Interviewer: A tyrosine sits in a loop at an otherwise mostly helical site on our target, a DUF2019 domain-containing protein from Colwelliaceae. The binder is an antibody Fv.

The target sequence is MDDFIELADLHTATDYADKNSVKNANVVADKMSEIVNSLNSSTEVEKYLSLLTHPNAGSWVAFLLADLSTISKKQKDLCIKKVKSIADGDDVNSFGAQMWLSERGF

The starting binder is VH: EVQLVESGGGLVQPGGSLRLSCAASGFTLSKYYIHWVRQAPGKGLEWVAEFLPNLGKTYYADSVKGRFTISADTSKNTAYLQMNSLRAEDTAVYYCAREKVSDYWWDYDRPFEYWGQGTLVTVSS VL: DIQMTQSPSSLSASVGDRVTITCRASQSFNLAVAWYQQKPGKAPKLLIYSNFNLQSGVPSRFSGSRSGTDFTLTISSLQPEDFATYYCQQSSRRLATFGQGTKVEIK

In silico complex, binder last:
């Protein structure tokens, strides 16, 4: 779980003036997706849900867990609530959250 | 094939009203931000308004706020720009545009990939 | 709002020349820039998005770069079909804003 937080922090530090930094951001995003996709129990999912309030990891947890096929409805609703909060705000991720919700009909 | 077709432009007197249409094909309009961008004769591009129908999100440039209203009819896959209290400085070609879609939710970039051909609005006595 | 100041307003160049067009943003936080080409009587056409990325179907002589708040479009070897007006746009922050445009004329 500390590795996931570190990856989220690394992604936040992306230098968009540097093509190599941007490529690395995609690699970092893929690693976070791999971690979430390897979760195979509701107990492990619940541990990651505790990060929903984390400054950098919270958005990653919300988006990635919401698409996980093994997530419970209650857990998914928490993630969608976080995504809606981002979509209604003035966050750098507000546009992406709006598009994510619009595509899924939430 | 994604297409946008504007219509409804014409000659109107100052203080008048006009409604522009943006008919979309090749995608579900309600899922995406649709933008209006205008260009006065011989001048640059000016963003006017945007609307995401599925979430009801609307935003306007200060120059048109309170006078223009963007809307959509999802059953016709068409967006609209209602322009009221028109002024000479609203004279322009009006384009509708759709954003480029990203596969990544963290991608914050919203360039305009698809544009219609434009419709001319002339506000003159 | 983020203001985009584009320069030059016009330029003349010969076929084969390297052409550089610059936009300066009033702020730099989480900013991405797109570049558009517009020919007379036509809608704008997307060339570059997210500072560096070439839109599909756009020739590789077009490139984008960024240094701080300065964003640059480069045409490495100007062709006759590149006679057009070019616009930058900050495309990552609400509300979208365009530069004033650069008219490129062939000598």
């Amino acid at each position: 779980m500390d590795d996931f937080i570190e990856l989220a922090d690394l992604h936040t530090a992306t230098d968009y003036a540097d093509k190599n930094s941007v490529k690395n951001a995609n690699v970092v995003a893929d690693k976070m997706s791999e971690i979430v996709n390897s979760l195979n129990s509701s107990t492990e999912v619940e541990k990651y849900l505790s990060l929903l309030t984390h400054p950098n990891a919270g958005s990653w947890v919300a988006f990635l867990l919401a698409d996980l096929s093994t997530i419970s409805k209650k857990q998914k609703d928490l993630c969608i609530k976080k995504v809606k909060s981002i979509a209604d705000g003035d966050d750098v991720n507000s546009f992406g959250a709006q598009m994510w919700l619009s595509e899924r009909g939430f | 094939e994604v297409q946008l077709v504007e219509s409804g432009g014409g000659l109107v007197q100052p203080g008048g009203s006009l409604r522009l249409s943006c008919a979309a094909s090749g995608f579900t309009l309600s899922k995406y931000y649709i933008h209006w961008v205008r260009q006065a004769p011989g001048k640059g591009l000016e963003w006017v308004a945007e609307f995401l129908p599925n979430l009801g999100k609307t935003y306007y440039a200060d120059s048109v706020k309170g006078r223009f209203t963007i809307s959509a009819d999802t059953s016709k896959n068409t967006a609209y720009l209602q322009m009221n209290s028109l002024r000479a400085e609203d004279t322009a070609v009006y384009y509708c545009a759709r954003e480029k879609v990203s596969d990544y939710w963290w991608d914050y970039d919203r360039p305009f990939e698809y544009w219609g051909q434009g419709t001319l609005v002339t506000v003159s006595s | 709002d983020i203001q985009m100041t584009q320069s030059p307003s016009s330029l003349s160049a010969s076929v084969g020349d390297r052409v550089t067009i610059t936009c300066r943003a009033s702020q730099s936080f989480n900013l991405a820039v797109a570049w558009y080409q517009q020919k007379p009587g036509k809608a704008p056409k997307l060339l570059i998005y997210s500072n560096f990325n070439l839109q599909s179907g756009v020739p590789s002589r077009f490139s984008g770069s960024r240094s701080g708040t300065d964003f640059t479009l480069t045409i490495s070897s100007l062709q006759p079909e590149d006679f057009a007006t070019y616009y930058c746009q900050q495309s990552s922050r609400r509300l979208a804003t365009f530069g004033q445009g650069t008219k490129v004329e062939i000598k």

Designer: All structures and outcomes here come from a structural model, so they are plausible but unmeasured. Numbering is sequential along each chain. H: and L: mark the binder's heavy and light chains, and target residues have no prefix. Each variant is compared with the reference, the best design so far.

Interviewer: H:Leu52 rests against Gln98 and Ser102. How does the binder fare with asparagine in its place?

Designer: Far worse, the model predicts, with no reliable placement of the binder. A polar amide probably cannot reproduce leucine's nonpolar fit against this helix.

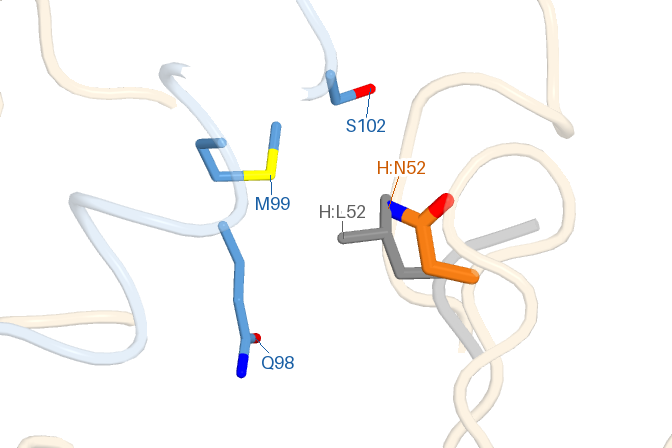
Asparagine (orange) in place of H:Leu52 (gray), with the target's Gln98, Met99 and Ser102 in blue. Here and below, any dashes link polar atoms that lie close in one sampled model; the description keeps to bonds found in a majority of the models.

Interviewer: What happens with phenylalanine in place of H:Tyr59, which grazes Gln98?

Designer: Predicted binding stays put. Phenylalanine makes no lasting contact, so the hydroxyl seems to matter little.

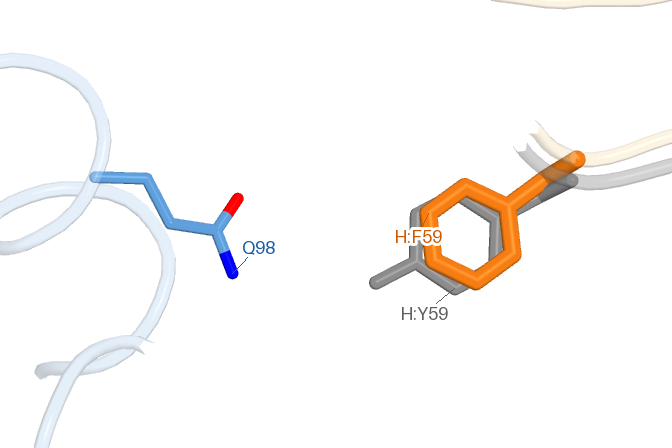
Phenylalanine in place of H:Tyr59, with Gln98.

Interviewer: Rate tyrosine in place of L:Asn30, which just brushes Val92.

Designer: Beneficial, by prediction, and this becomes the reference. The ring lies against Tyr16 and Val92, probably covering surface that asparagine leaves open here. H:Asp107 also gains a hydrogen bond to Tyr16, while H:Tyr108 leaves that residue.

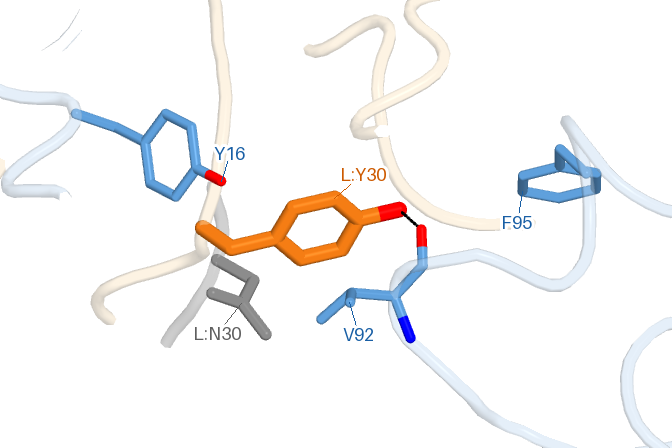
Tyrosine in place of L:Asn30, with Tyr16, Val92 and Phe95.

Interviewer: H:Asp107 hydrogen-bonds to Tyr16 and, through its backbone, to Asn93, while L:Arg94 leans on Phe95. How do glycine and lysine, respectively, compare with the reference?

Designer: Predicted binding is about equal. Lysine keeps the Phe95 contact, while glycine only skims Tyr16 and Asn93. The aspartate appears dispensable in this setting.

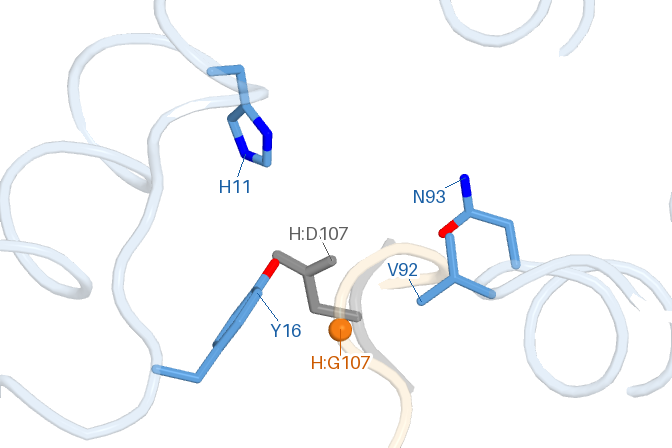
Glycine in place of H:Asp107, with Tyr16 and Asn93.

Interviewer: Take tyrosine in place of H:Trp106, leucine in place of H:Asp107 and asparagine in place of L:Tyr30. The tryptophan touches His11, Ala29 and Trp60, and the others both touch Tyr16. What happens?

Designer: Computed binding holds level. H:Tyr106 keeps those partners and hydrogen-bonds to Asn26, the leucine meets Thr14 and Tyr16, and the asparagine bonds to Asp15 and Tyr16. These gains may offset losing L:Tyr30, which stays in the reference.

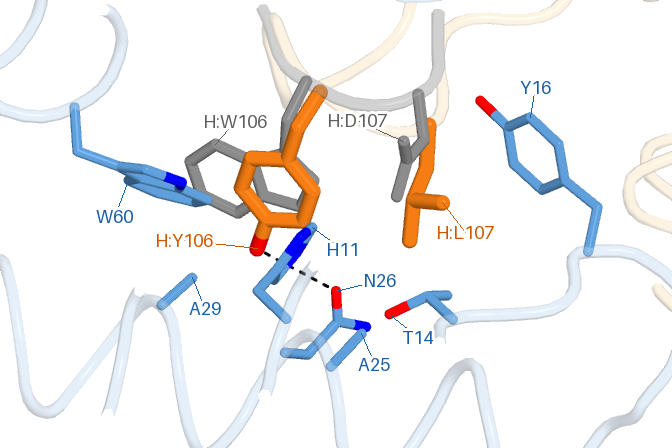
Tyrosine in place of H:Trp106 and leucine in place of H:Asp107, with Tyr16, Asn26 and Trp60.

Interviewer: How do you rate tyrosine in place of L:Leu31, which scarcely reaches Tyr16?

Designer: Most likely neutral, in the model. The ring does settle against Tyr16, and the contacts don't explain why that brings no gain.

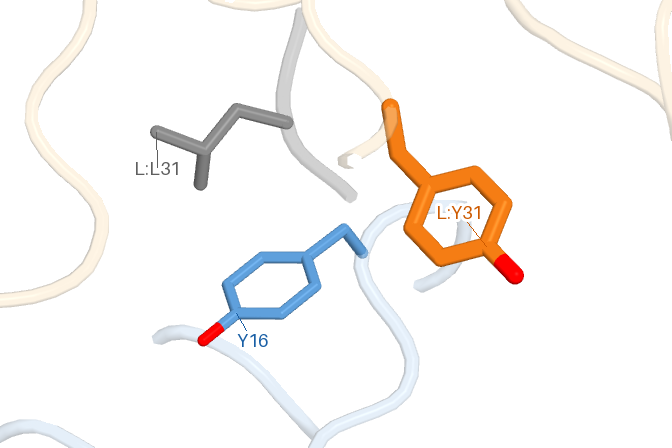
Tyrosine in place of L:Leu31, with Tyr16.

Interviewer: H:Trp105 contacts Ser59, Trp60, Phe63, Asn93 and Gly96, while L:Arg93 grazes Phe95. Better or worse with histidine and phenylalanine, respectively?

Designer: Far worse, by prediction. Histidine keeps only Trp60 and Phe63, phenylalanine finds no stable partner, and H:Asp107 loses Tyr16. The smaller heavy-chain ring is the likelier cause, though neither substitution is isolated.

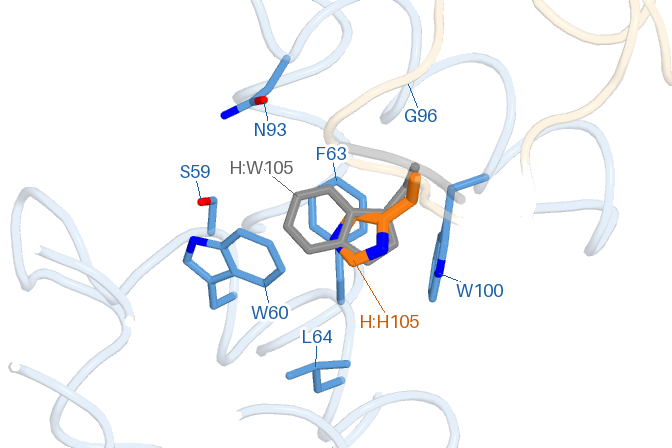
Histidine in place of H:Trp105, with Ser59, Trp60 and Phe63.

Interviewer: Consider leucine in place of both H:Glu50 and H:Arg110, with phenylalanine in place of H:Tyr108. The glutamate brushes Phe95, the arginine rests on it, and the tyrosine covers Phe95, Gly96 and Met99. What does binding do?

Designer: It is predicted to fall sharply. Neither leucine holds the target, and the phenylalanine moves to Tyr16. Uncovering Phe95 probably hurts, but the blame cannot be divided.

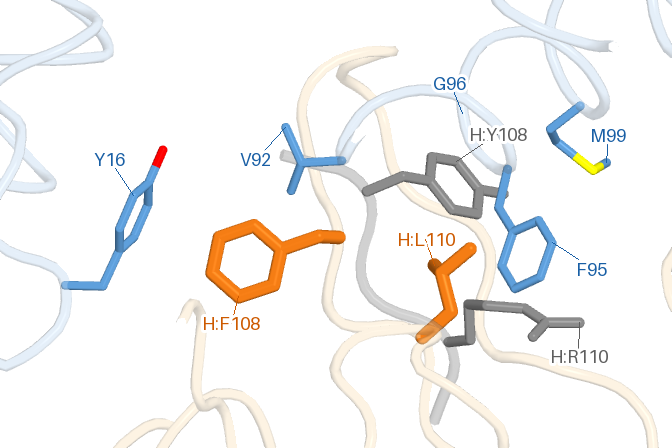
Phenylalanine in place of H:Tyr108 and leucine in place of H:Arg110, with Tyr16, Phe95 and Met99.

Interviewer: Rate tyrosine in place of H:Trp105, which sits against Trp60, Phe63 and their neighbors, together with tryptophan in place of L:Phe52, which touches Lys19.

Designer: Likely beneficial, the model says, and both enter the reference. H:Tyr105 lies against Phe63, Gly96 and Trp100 and hydrogen-bonds to Glu103 and Arg104. L:Trp52 spreads over Ala17, Asp18, Lys19 and Val22, while H:Tyr104 gains a bond to Asp30. The new polar bonds, the broader light-chain ring or both could be responsible.

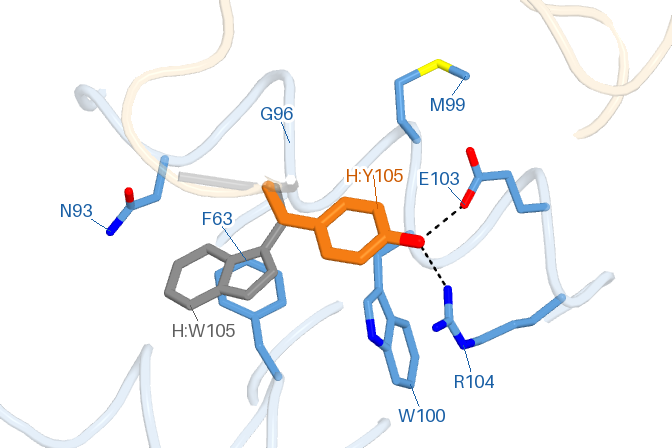
Tyrosine in place of H:Trp105, with Phe63, Trp100, Glu103 and Arg104.

Interviewer: H:Tyr33 hydrogen-bonds to Gln98, H:Val101 skims Glu103, and H:Trp106 now nestles among Ala29, Trp60, Phe63 and Leu64. Are leucine, lysine and histidine, respectively, better or worse?

Designer: Far worse in the prediction, and the binder shifts position. Lysine reaches Glu103, but leucine loses Gln98, and histidine moves to Asn26 and Asp30. Giving up both aromatic residues' contacts may unseat the binder.

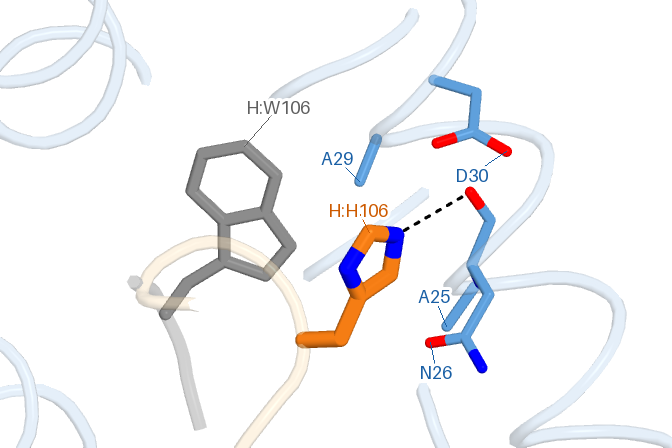
Histidine in place of H:Trp106, with Asn26, Ala29 and Asp30, the old binder overlaid on the new pose.

Interviewer: What happens with only histidine in place of H:Trp106, in that same nonpolar patch?

Designer: Predicted binding decreases. Histidine retains Ala29 and Trp60 but loses Phe63 and Leu64, suggesting it fills the patch less well here. The salt bridge from H:Lys57 to Asp88 also goes, as does H:Tyr104's bond to Asp30.

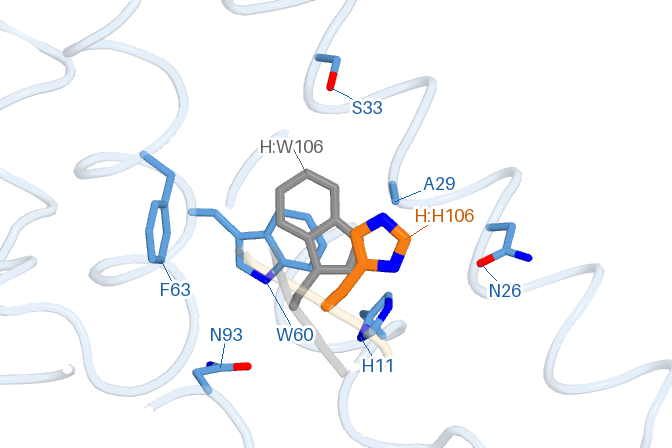
Histidine in place of H:Trp106, with Ala29, Trp60 and Phe63.

Interviewer: Rate valine in place of H:Leu52, against Gln98 and Ser102, plus serine in place of H:Asp107, now bonded to His11 and Tyr16.

Designer: Very harmful, the model suggests. Both new residues make only glancing contact. Since earlier variants tolerate replacing the aspartate, I suspect valine's shorter reach, though the pairing leaves that open.

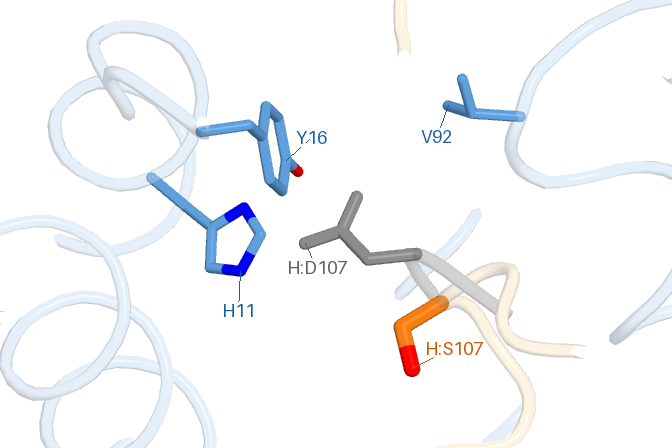
Serine in place of H:Asp107, with His11 and Tyr16.

Interviewer: Take serine in place of H:Lys31, whose backbone bonds to Ser102, and histidine in place of H:Tyr108, over Phe95, Gly96 and Met99. Better or worse?

Designer: Far worse, as computed. Serine preserves the backbone bond, but histidine leaves that patch for Val92, and H:Tyr105 loses its bond to Glu103. This points toward the missing tyrosine, without proving it.

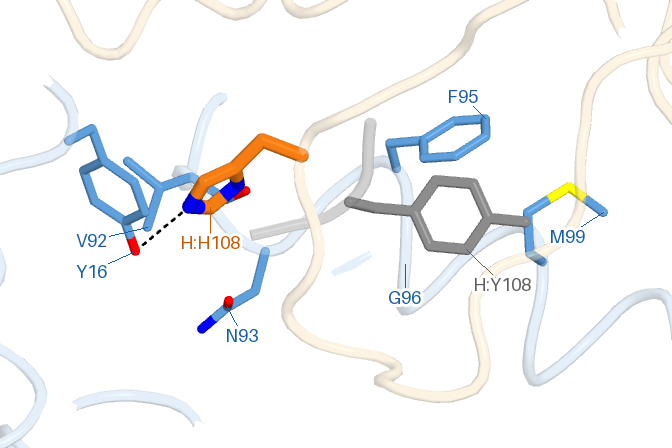
Histidine in place of H:Tyr108, with Val92, Phe95 and Met99.

Interviewer: Suppose we have glutamate in place of H:Leu52, tyrosine in place of H:Leu55 and leucine in place of L:Arg93. Both original leucines touch Gln98 and Ser102, H:Leu55 also meets Leu101, and the arginine grazes Phe95. What happens?

Designer: Expected binding drops steeply, and no dependable pose emerges. Added charge and bulk may spoil the close fit against the helix.

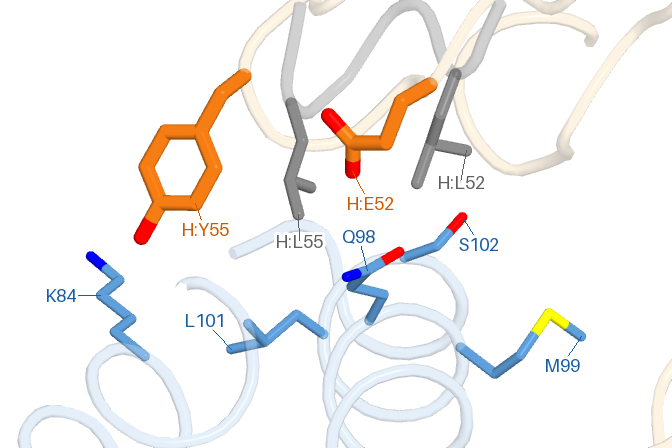
Glutamate in place of H:Leu52 and tyrosine in place of H:Leu55, with Gln98, Leu101 and Ser102.

Interviewer: Rate histidine in place of H:Trp106, tyrosine in place of L:Ala32 and proline in place of L:Leu95. The tryptophan contacts Ala29, Trp60, Phe63 and Leu64, while the others have no regular partner.

Designer: Beneficial, by prediction, and all are carried forward. Histidine now hydrogen-bonds to Ser59 and Trp60 and touches Phe63. L:Tyr32 meets Tyr16, while proline stays off the target. Because histidine alone is unfavorable, the light-chain pair seems to make the difference, perhaps through extra packing or altered loop shape.

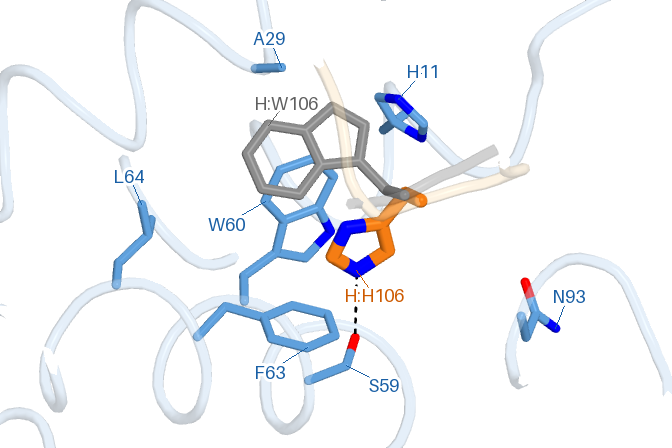
Histidine in place of H:Trp106, with Ser59, Trp60 and Phe63.

Interviewer: Which design is best overall?

Designer: That one, predicted to bind far better than the start, with a confidently modelled interface. It carries H:Tyr105, H:His106, L:Tyr30, L:Tyr32, L:Trp52 and L:Pro95.

Its sequence is VH: EVQLVESGGGLVQPGGSLRLSCAASGFTLSKYYIHWVRQAPGKGLEWVAEFLPNLGKTYYADSVKGRFTISADTSKNTAYLQMNSLRAEDTAVYYCAREKVSDYYHDYDRPFEYWGQGTLVTVSS VL: DIQMTQSPSSLSASVGDRVTITCRASQSFYLYVAWYQQKPGKAPKLLIYSNWNLQSGVPSRFSGSRSGTDFTLTISSLQPEDFATYYCQQSSRRPATFGQGTKVEIK

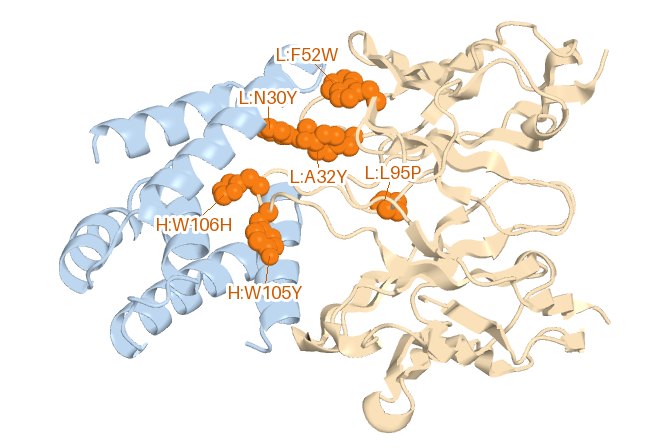
The final complex, with the target pale blue, the binder pale orange and side chains that differ from the start as orange spheres.

Interviewer: What does this target want from a binder?

Designer: The predictions favor aromatic cover on and around the Tyr16 loop, from L:Tyr30, L:Tyr32 and L:Trp52, although a ring in place of L:Leu31 adds nothing evident. Along the helix bearing Phe95 and Ser102, they favor nonpolar H:Leu52 and H:Leu55, a hydrogen bond from H:Tyr33, and H:Tyr108 and H:Arg110 against Phe95. Near Trp60 and Phe63, they favor rings that both pack and hydrogen-bond: H:Tyr105, and H:His106 when its light-chain companions are present. Without them, tryptophan is preferred to histidine there.

The predictions argue against polar or shorter replacements for H:Leu52, histidine at H:105 and removing H:Tyr108, though most of those warnings rest on combined substitutions.